The target is a GNAT family protein from Bacillales.

Target sequence: MHPDYWGKGIATEVANLLVNFGFKELHLHRIYATCDPRNIGSAKVLNKVGMTQEGRLRDALLIKDGWRDSLVFGILQHEWELTSS

Starting binder sequence: SKARRRKIRKLALGSEKAFLKVMEEQNPSNAIPFPLGDMSIFFLLREIGKNPEGRKDVEKALKTKKKKKRRKALKKIRRKLRKKLSKVLDNQ

Folding the sequences together gives this model.
């Protein structure tokens, strides 16, 4: 049970809490997030909380070593209702 | 585990500095990668949906050109949002 249990489980749990908070308490219609395409862990977390990849923005973020693409994920309120019971 | 729940609470609530950075960034996507180790999705809860609490206040605050006034308005919005989220987390 080496390295990842706390990190992976915690990230998904926080993401679920925030998505639920956004729809349940803030009555949002849509929630979106981005992640670096090379960050497979973040993409998995976004998929696990029910988001759908909607696209890839080229050179969307300038960081110290250059430009980075961003994957865009989104989830709609009615999609959240179908998966939450 | 109490330690795990405290970490989840801390990550979900985030920090004022990170909140201000997310809200003030001039980014076409208007989104930020997970800055706290892929776990701070709440920074992405900018108001896109139906007239959620604080949406008009956020838009007004972001249009304010004077940085000190803009940050003061944003801090007030965060305080209301944080209070609401904290109540949800207290029921965990």

None of these binders has been made or assayed, and all structures and outcomes are computed predictions.

## Candidate 1

Three replacements are made in the starting binder: arginine 4 to lysine, serine 29 to arginine and phenylalanine 34 to tryptophan. The candidate comes out behind in the prediction. Lys4, in the first helix, preserves arginine's packing against target Ile10 and its salt bridge to target Glu13. Loop position 29 trades a glancing contact with target Tyr32 for one with Leu61, while strand position 34, previously unengaged, grazes target Asn39. The binder shifts, bringing its Glu47 against target Ile31 and Tyr32. These contacts do not explain the loss, and the starting design remains the parent sequence.

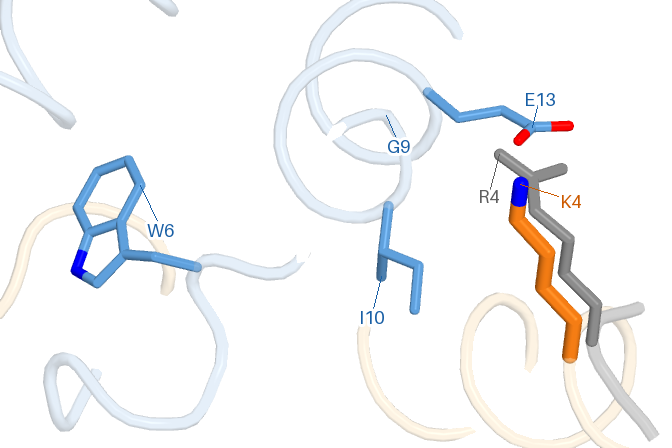
Arginine 4 to lysine, with the old side chain gray, the new one orange, and target Trp6, Gly9, Ile10 and Glu13 blue. Throughout, dashed lines are the polar contacts of just the one model drawn; the text counts only contacts that most of the models share.

## Candidate 2

Arginine 4 to lysine, phenylalanine 34 to arginine and aspartate 38 to phenylalanine together make the modelled interaction much weaker. Of the original residues, only Arg4 holds the target steadily. The variant cannot be placed reliably, so its contacts are unknown and no single replacement can be blamed.

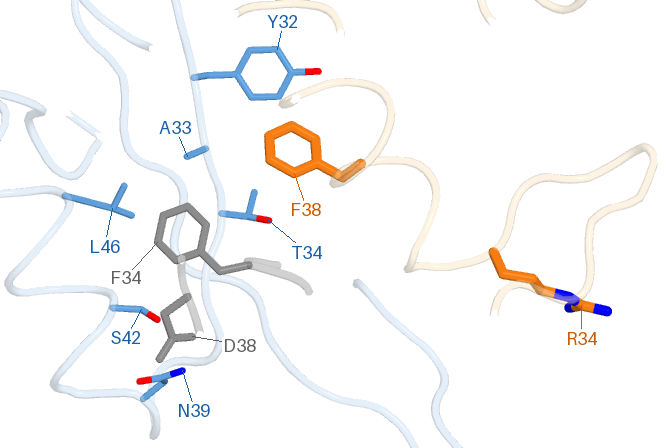
Aspartate 38 to phenylalanine and phenylalanine 34 to arginine, overlaid on the parent's pose near target Tyr32, Thr34, Asn39 and Ser42.

## Candidate 3

With phenylalanine 34 to isoleucine, aspartate 38 to glutamate and leucine 81 to isoleucine, the modelled interface deteriorates sharply. Binder Leu81, in the fifth helix, rests against target Leu26. Isoleucine branches closer to the backbone and might fit less well, but the model finds no dependable arrangement in which to check this.

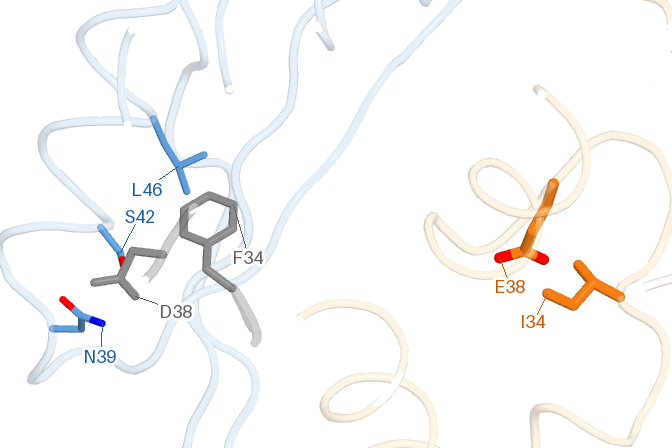
Aspartate 38 to glutamate and phenylalanine 34 to isoleucine, overlaid near target Asn39, Ser42 and Leu46.

## Candidate 4

Changing leucine 11 to glutamate is expected to reduce affinity greatly. Leu11, on the binder's first helix, lies against target Val14, whereas the variant has no well-defined position. A carboxylate is costly to strip of water and probably suits this nonpolar patch poorly.

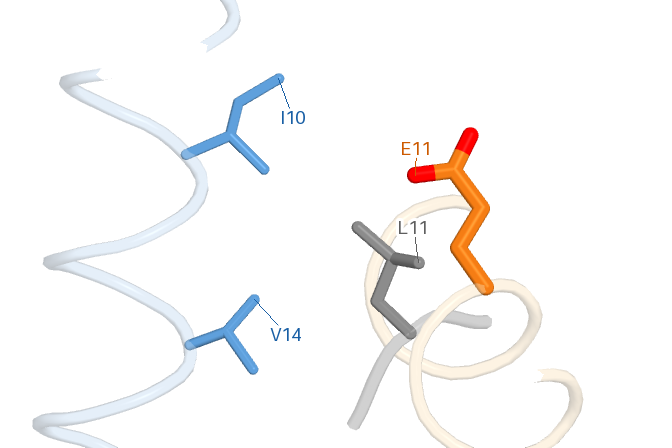
Leucine 11 to glutamate, overlaid beside target Ile10 and Val14.

## Candidate 5

Isoleucine 8 to tyrosine comes out far behind in the prediction. Binder Ile8, one helical turn from Leu11, fits against target Glu13 and Val14. With tyrosine the placement becomes uncertain, perhaps because the larger ring cannot occupy the same space.

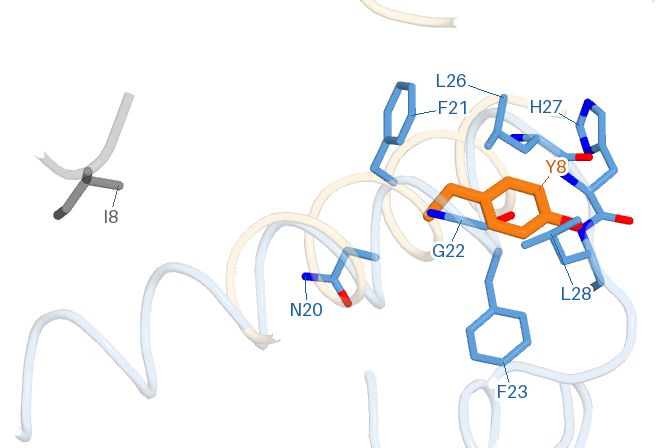
Isoleucine 8 to tyrosine, overlaid on the parent's pose, with target Phe21, Leu26 and Leu28 among the residues drawn.

## Candidate 6

This candidate combines alanine 12 to glutamine, phenylalanine 34 to isoleucine and phenylalanine 42 to isoleucine, and the modelled interaction gets far weaker. The binder sits differently, and position 12 loses its faint contact with target Val14 and Leu18. Previously unengaged strand positions now participate: Ile34 meets target Leu18, and Ile42 lies against target Tyr32, with a hydrogen bond between their backbones. New local contacts evidently do not ensure a better prediction overall.

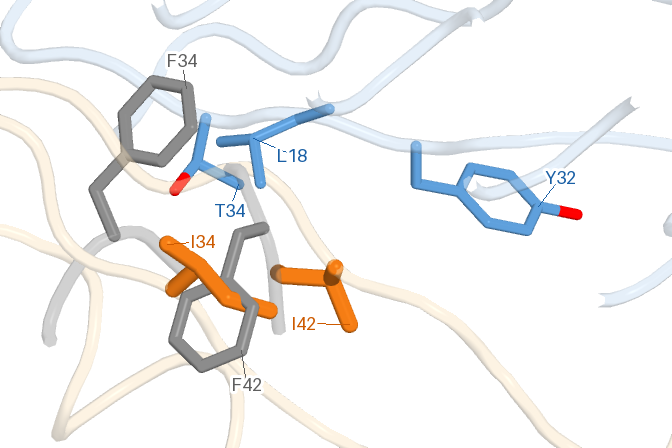
Phenylalanines 34 and 42 to isoleucine near target Leu18, Tyr32 and Thr34, with the parent overlaid on the new pose.

## Candidate 7

The replacement of proline 52 to lysine makes the modelled interface deteriorate severely. Pro52, in the binder's fourth helix, has no lasting contact with the target, yet the variant cannot be positioned with confidence. Contacts offer no explanation, although proline's restricted backbone may help shape the binder.

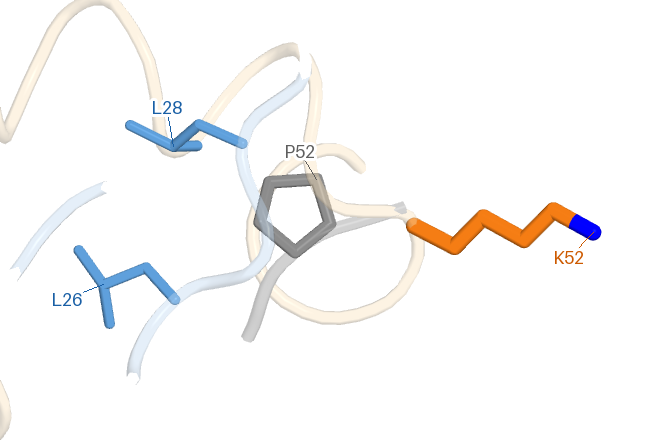
Proline 52 to lysine, overlaid near target Leu26 and Leu28.

## Candidate 8

Lysine 7 to glutamate, serine 29 to glutamate and lysine 50 to arginine are together expected to reduce affinity substantially. In the parent sequence, Lys7 leans on target Ile10, Ser29 brushes target Tyr32, and Lys50 just reaches target His27 and His29. No trustworthy complex emerges for the variant. The added negative charge may matter, but its effect is not isolated.

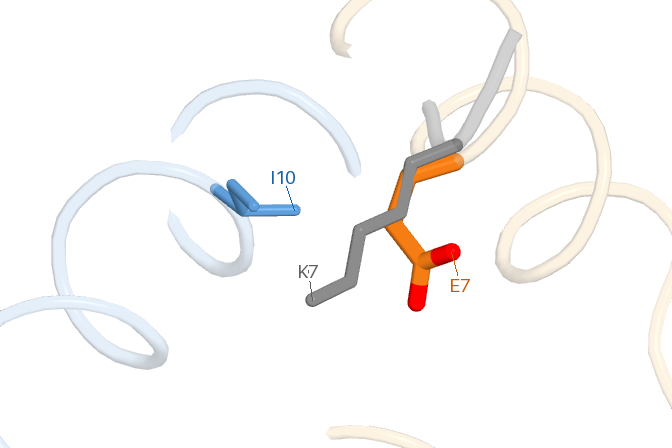
Lysine 7 to glutamate beside target Ile10.

## Candidate 9

Carrying arginine 4 to lysine, leucine 11 to glutamate and asparagine 27 to aspartate, this candidate falls far behind in the prediction. Its binding geometry is unresolved. Binder Asn27 is a loop residue without stable target contacts, whereas Arg4 and Leu11 engage the target helix bearing Ile10, Glu13 and Val14. Glutamate at position 11 is damaging alone and could account for the result.

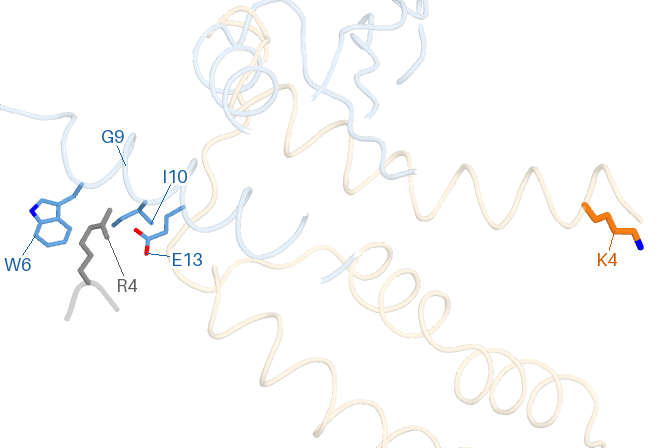
Arginine 4 to lysine, overlaid near target Trp6, Gly9, Ile10 and Glu13.

## Candidate 10

The modelled interaction becomes much weaker on changing asparagine 30 to isoleucine. This binder loop residue makes a backbone hydrogen bond to target Tyr32, and the variant has no reliable placement. A branched, nonpolar side chain may disfavor the loop shape that permits the bond.

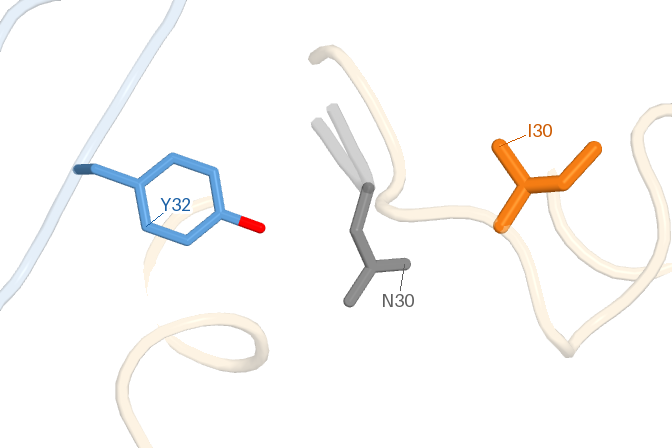
Asparagine 30 to isoleucine, overlaid beside target Tyr32.

## Candidate 11

Lysine 7 to phenylalanine, glutamate 53 to aspartate and lysine 84 to methionine cause a large deterioration of the modelled interface. The original lysines lie against target Ile10 and Phe21, respectively, while binder Glu53 has no steady partner on the target. Although nonpolar replacements might seem suited to those surfaces, the complex becomes uncertain and the cause remains open.

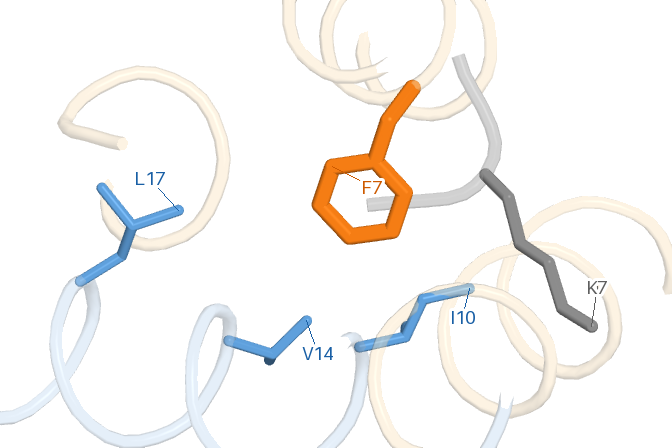
Lysine 7 to phenylalanine, overlaid near target Ile10, Val14 and Leu17.

## Candidate 12

Alanine 18 to glycine, leucine 45 to serine and arginine 46 to glutamate are together expected to enhance affinity greatly. None of the new residues touches the target steadily, and position 45, in the third helix, gives up its packing against target Leu28 and Ile31. The binder shifts, however, so that its first strand sets Phe34 against target Leu18 and Leu36 against target Ala11 and Val14.

The gain plausibly comes from this new seating, which covers nonpolar target surface, though no replacement can be credited individually. All three are carried forward in the new parent sequence.

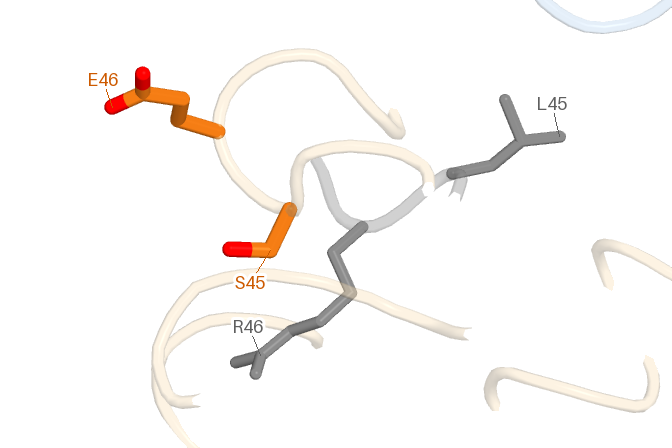
Leucine 45 to serine and arginine 46 to glutamate, with the earlier binder overlaid on the new pose.

## Candidate 13

With leucine 11 to valine, alanine 12 to arginine and serine 40 to valine, the candidate comes out far behind its parent in the prediction. Strand position 40 keeps its backbone hydrogen bond with target Thr34. As the binder shifts, however, position 11 leaves target Tyr5 and Val14, position 12 no longer grazes target Val14 and Leu18, and Lys7 loses target Ile10. Loosening the first helix seems to outweigh a new contact between binder Phe43 and target Leu18.

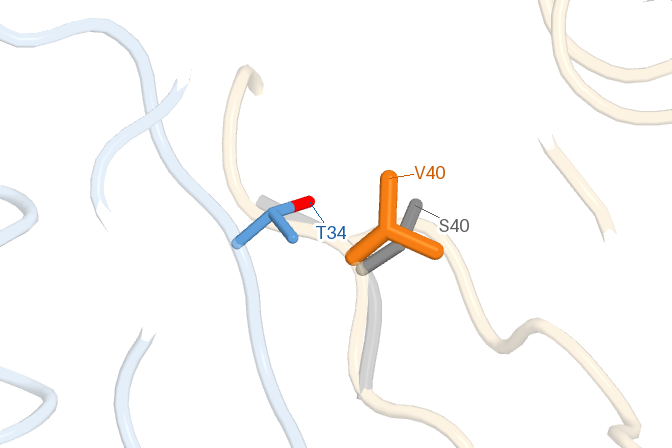
Serine 40 to valine beside target Thr34.

## Candidate 14

Leucine 11 to glutamate, now made in the current parent sequence, again leaves the modelled interaction much weaker. Leucine packs against target Tyr5 and Val14, while glutamate holds neither. This supports a preference for a nonpolar side chain here in both seatings.

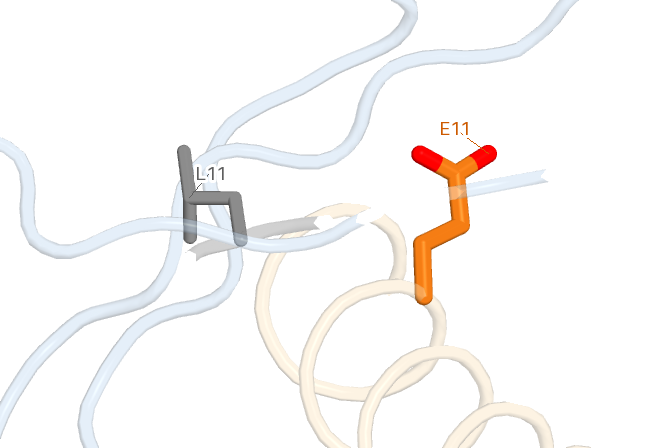
Leucine 11 to glutamate, with the parent overlaid on the new pose.

## Candidate 15

Combining phenylalanine 34 to methionine, aspartate 38 to glutamate and phenylalanine 43 to glycine makes the modelled interface deteriorate drastically. In the parent, Phe34 covers target Leu18, and Asp38 hydrogen-bonds to target Asn39, Ser42 and the backbone of Asp36. Binder Phe43 nestles among target Phe21, Gly22, Leu26, Leu28 and Ile31. Removing that ring is a likely cost, but the variant cannot be placed confidently and the other replacements may contribute.

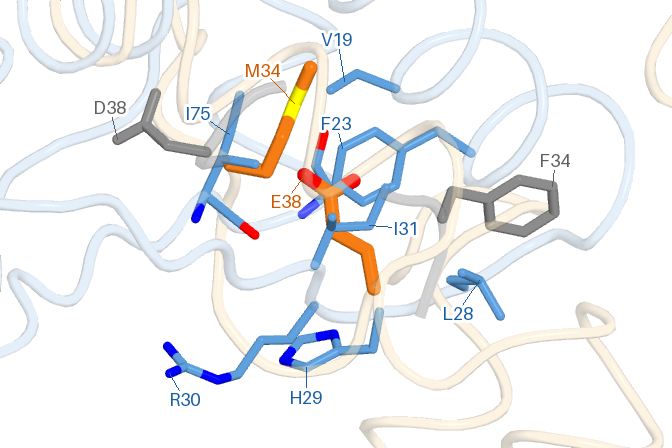
Aspartate 38 to glutamate and phenylalanine 34 to methionine, overlaid on the parent's pose, with target residues including Leu28, Arg30 and Ile31.

## Candidate 16

Arginine 4 to lysine, methionine 39 to tyrosine and lysine 84 to asparagine are expected to reduce affinity steeply. The parent's Arg4 pairs with target Glu13 and bonds to the backbone of target Lys8, while its Lys84 rests on target Phe21. Binder Met39, on the second strand, fits among target Trp6, Cys35, Ser42, Val45 and Leu46. A rigid tyrosine may suit that space less than flexible methionine, though no reliable complex is available to show it.

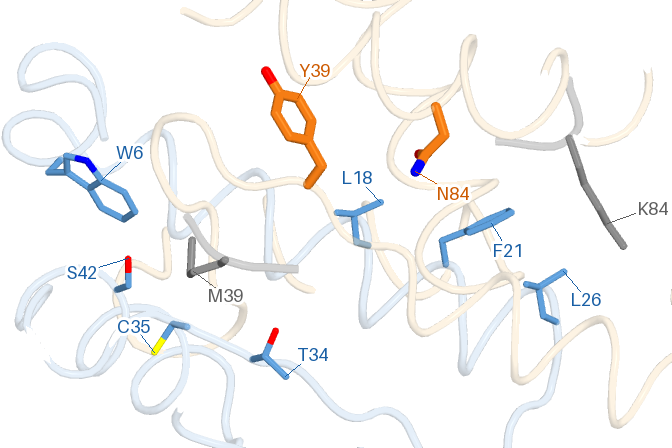
Methionine 39 to tyrosine and lysine 84 to asparagine, overlaid with target residues including Trp6, Phe21, Cys35 and Ser42.

## Candidate 17

On changing isoleucine 8 to arginine, the modelled interaction gets far weaker. Packing against target Glu13 and Val14 disappears, and no steady salt bridge replaces it. Binder Leu11 and Val88 lose target Tyr5 and Glu25, respectively. Binder Asp38 loses its bond to the backbone of target Asp36 and lies near that residue's like charge, although binder Phe43 gains target Leu18. Together with the tyrosine result, this suggests that position 8 needs a compact nonpolar side chain.

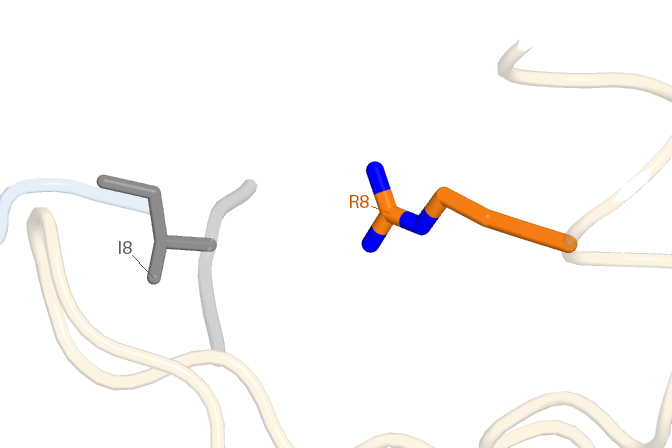
Isoleucine 8 to arginine, with the parent overlaid on the new pose.

## Candidate 18

Leucine 20 to aspartate comes out ahead in the prediction. Neither residue, in the binder's second helix, makes lasting contact with the target. Elsewhere, binder Glu47 gains a hydrogen bond to the backbone of target Arg30, while binder Leu11 loses target Tyr5. The benefit appears indirect, and the contacts do not fully explain it. Asp20 joins the parent sequence.

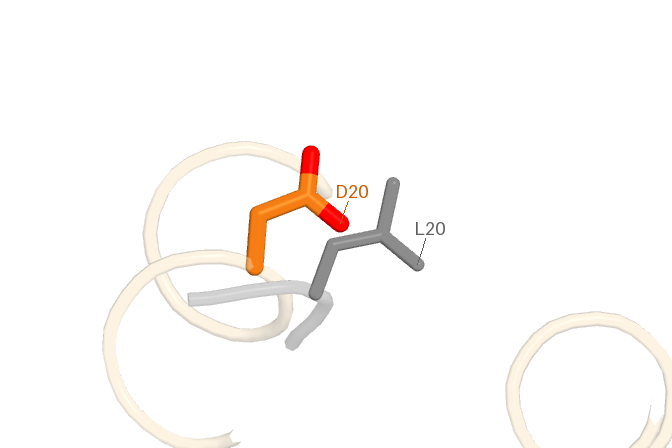
Leucine 20 to aspartate, with no target residue close enough to draw.

## Candidate 19

With alanine 12 to phenylalanine, aspartate 38 to asparagine and phenylalanine 42 to tyrosine, the modelled interface deteriorates greatly. Phe12 packs against target Val14, Leu17 and Leu18, a surface alanine only skims. Tyr42 retains its predecessor's contacts with target Tyr32 and Thr34, adding packing against target Ala33 and a hydrogen bond to Thr34. Binder Asn38, however, keeps only the packing against target Asn39 and loses aspartate's hydrogen bonds. That loss may outweigh the gains, but the replacements are not separated, and none is retained.

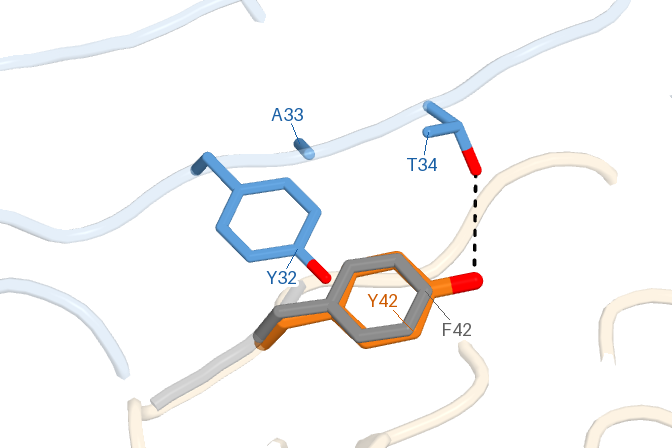
Phenylalanine 42 to tyrosine beside target Tyr32, Ala33 and Thr34.

## The resulting design

Candidate 18 is the best overall and comes out far ahead of the starting binder in the prediction, with a confidently modelled interface. It carries alanine 18 to glycine, leucine 20 to aspartate, leucine 45 to serine and arginine 46 to glutamate.

Final binder sequence: SKARRRKIRKLALGSEKGFDKVMEEQNPSNAIPFPLGDMSIFFLSEEIGKNPEGRKDVEKALKTKKKKKRRKALKKIRRKLRKKLSKVLDNQ

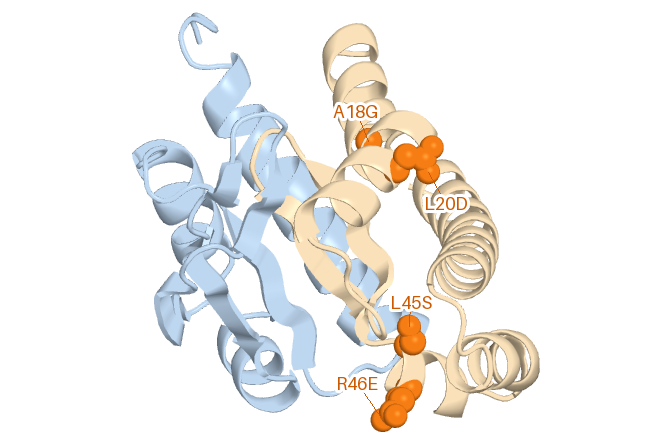
The final complex, with the target pale blue, the binder pale orange and side chains that differ from the start as orange spheres.

## What the predictions favor

The predictions favor a binder whose second strand pairs with the target's backbone, through Ser40 to target Thr34 and Phe42 to target Tyr32. Nonpolar side chains surround this pairing. Binder Phe34, Leu36 and Ile41 cover the target helix from Ala11 to Leu18, flexible Met39 reaches target Val45 and Leu46, and aromatic Phe43 sits among target Phe21, Leu26, Leu28 and Ile31. Carboxylates at binder positions 38 and 47 supply hydrogen bonds. These preferences rest on modelled contacts and combined replacements, as none is tested alone.

The evidence is more direct in the binder's first helix, where the predictions favor aliphatic Ile8 and Leu11 against target Val14. Nearby, positively charged Arg4 pairs with target Glu13. In the fifth helix, binder Leu81, Lys84, Leu85, Val88 and Leu89 offer hydrocarbon surface to target Leu17, Phe21 and Leu26.

The predictions disfavor charged or bulky residues at binder position 8, glutamate at 11, isoleucine for Asn30 and lysine for Pro52. Extra packing is no guarantee of improvement, particularly when hydrogen bonds are lost alongside it. The favored design keeps the side chains that carry this interface and has small or polar replacements at positions 18, 20, 45 and 46, which make no steady target contact and may act by changing how the binder sits.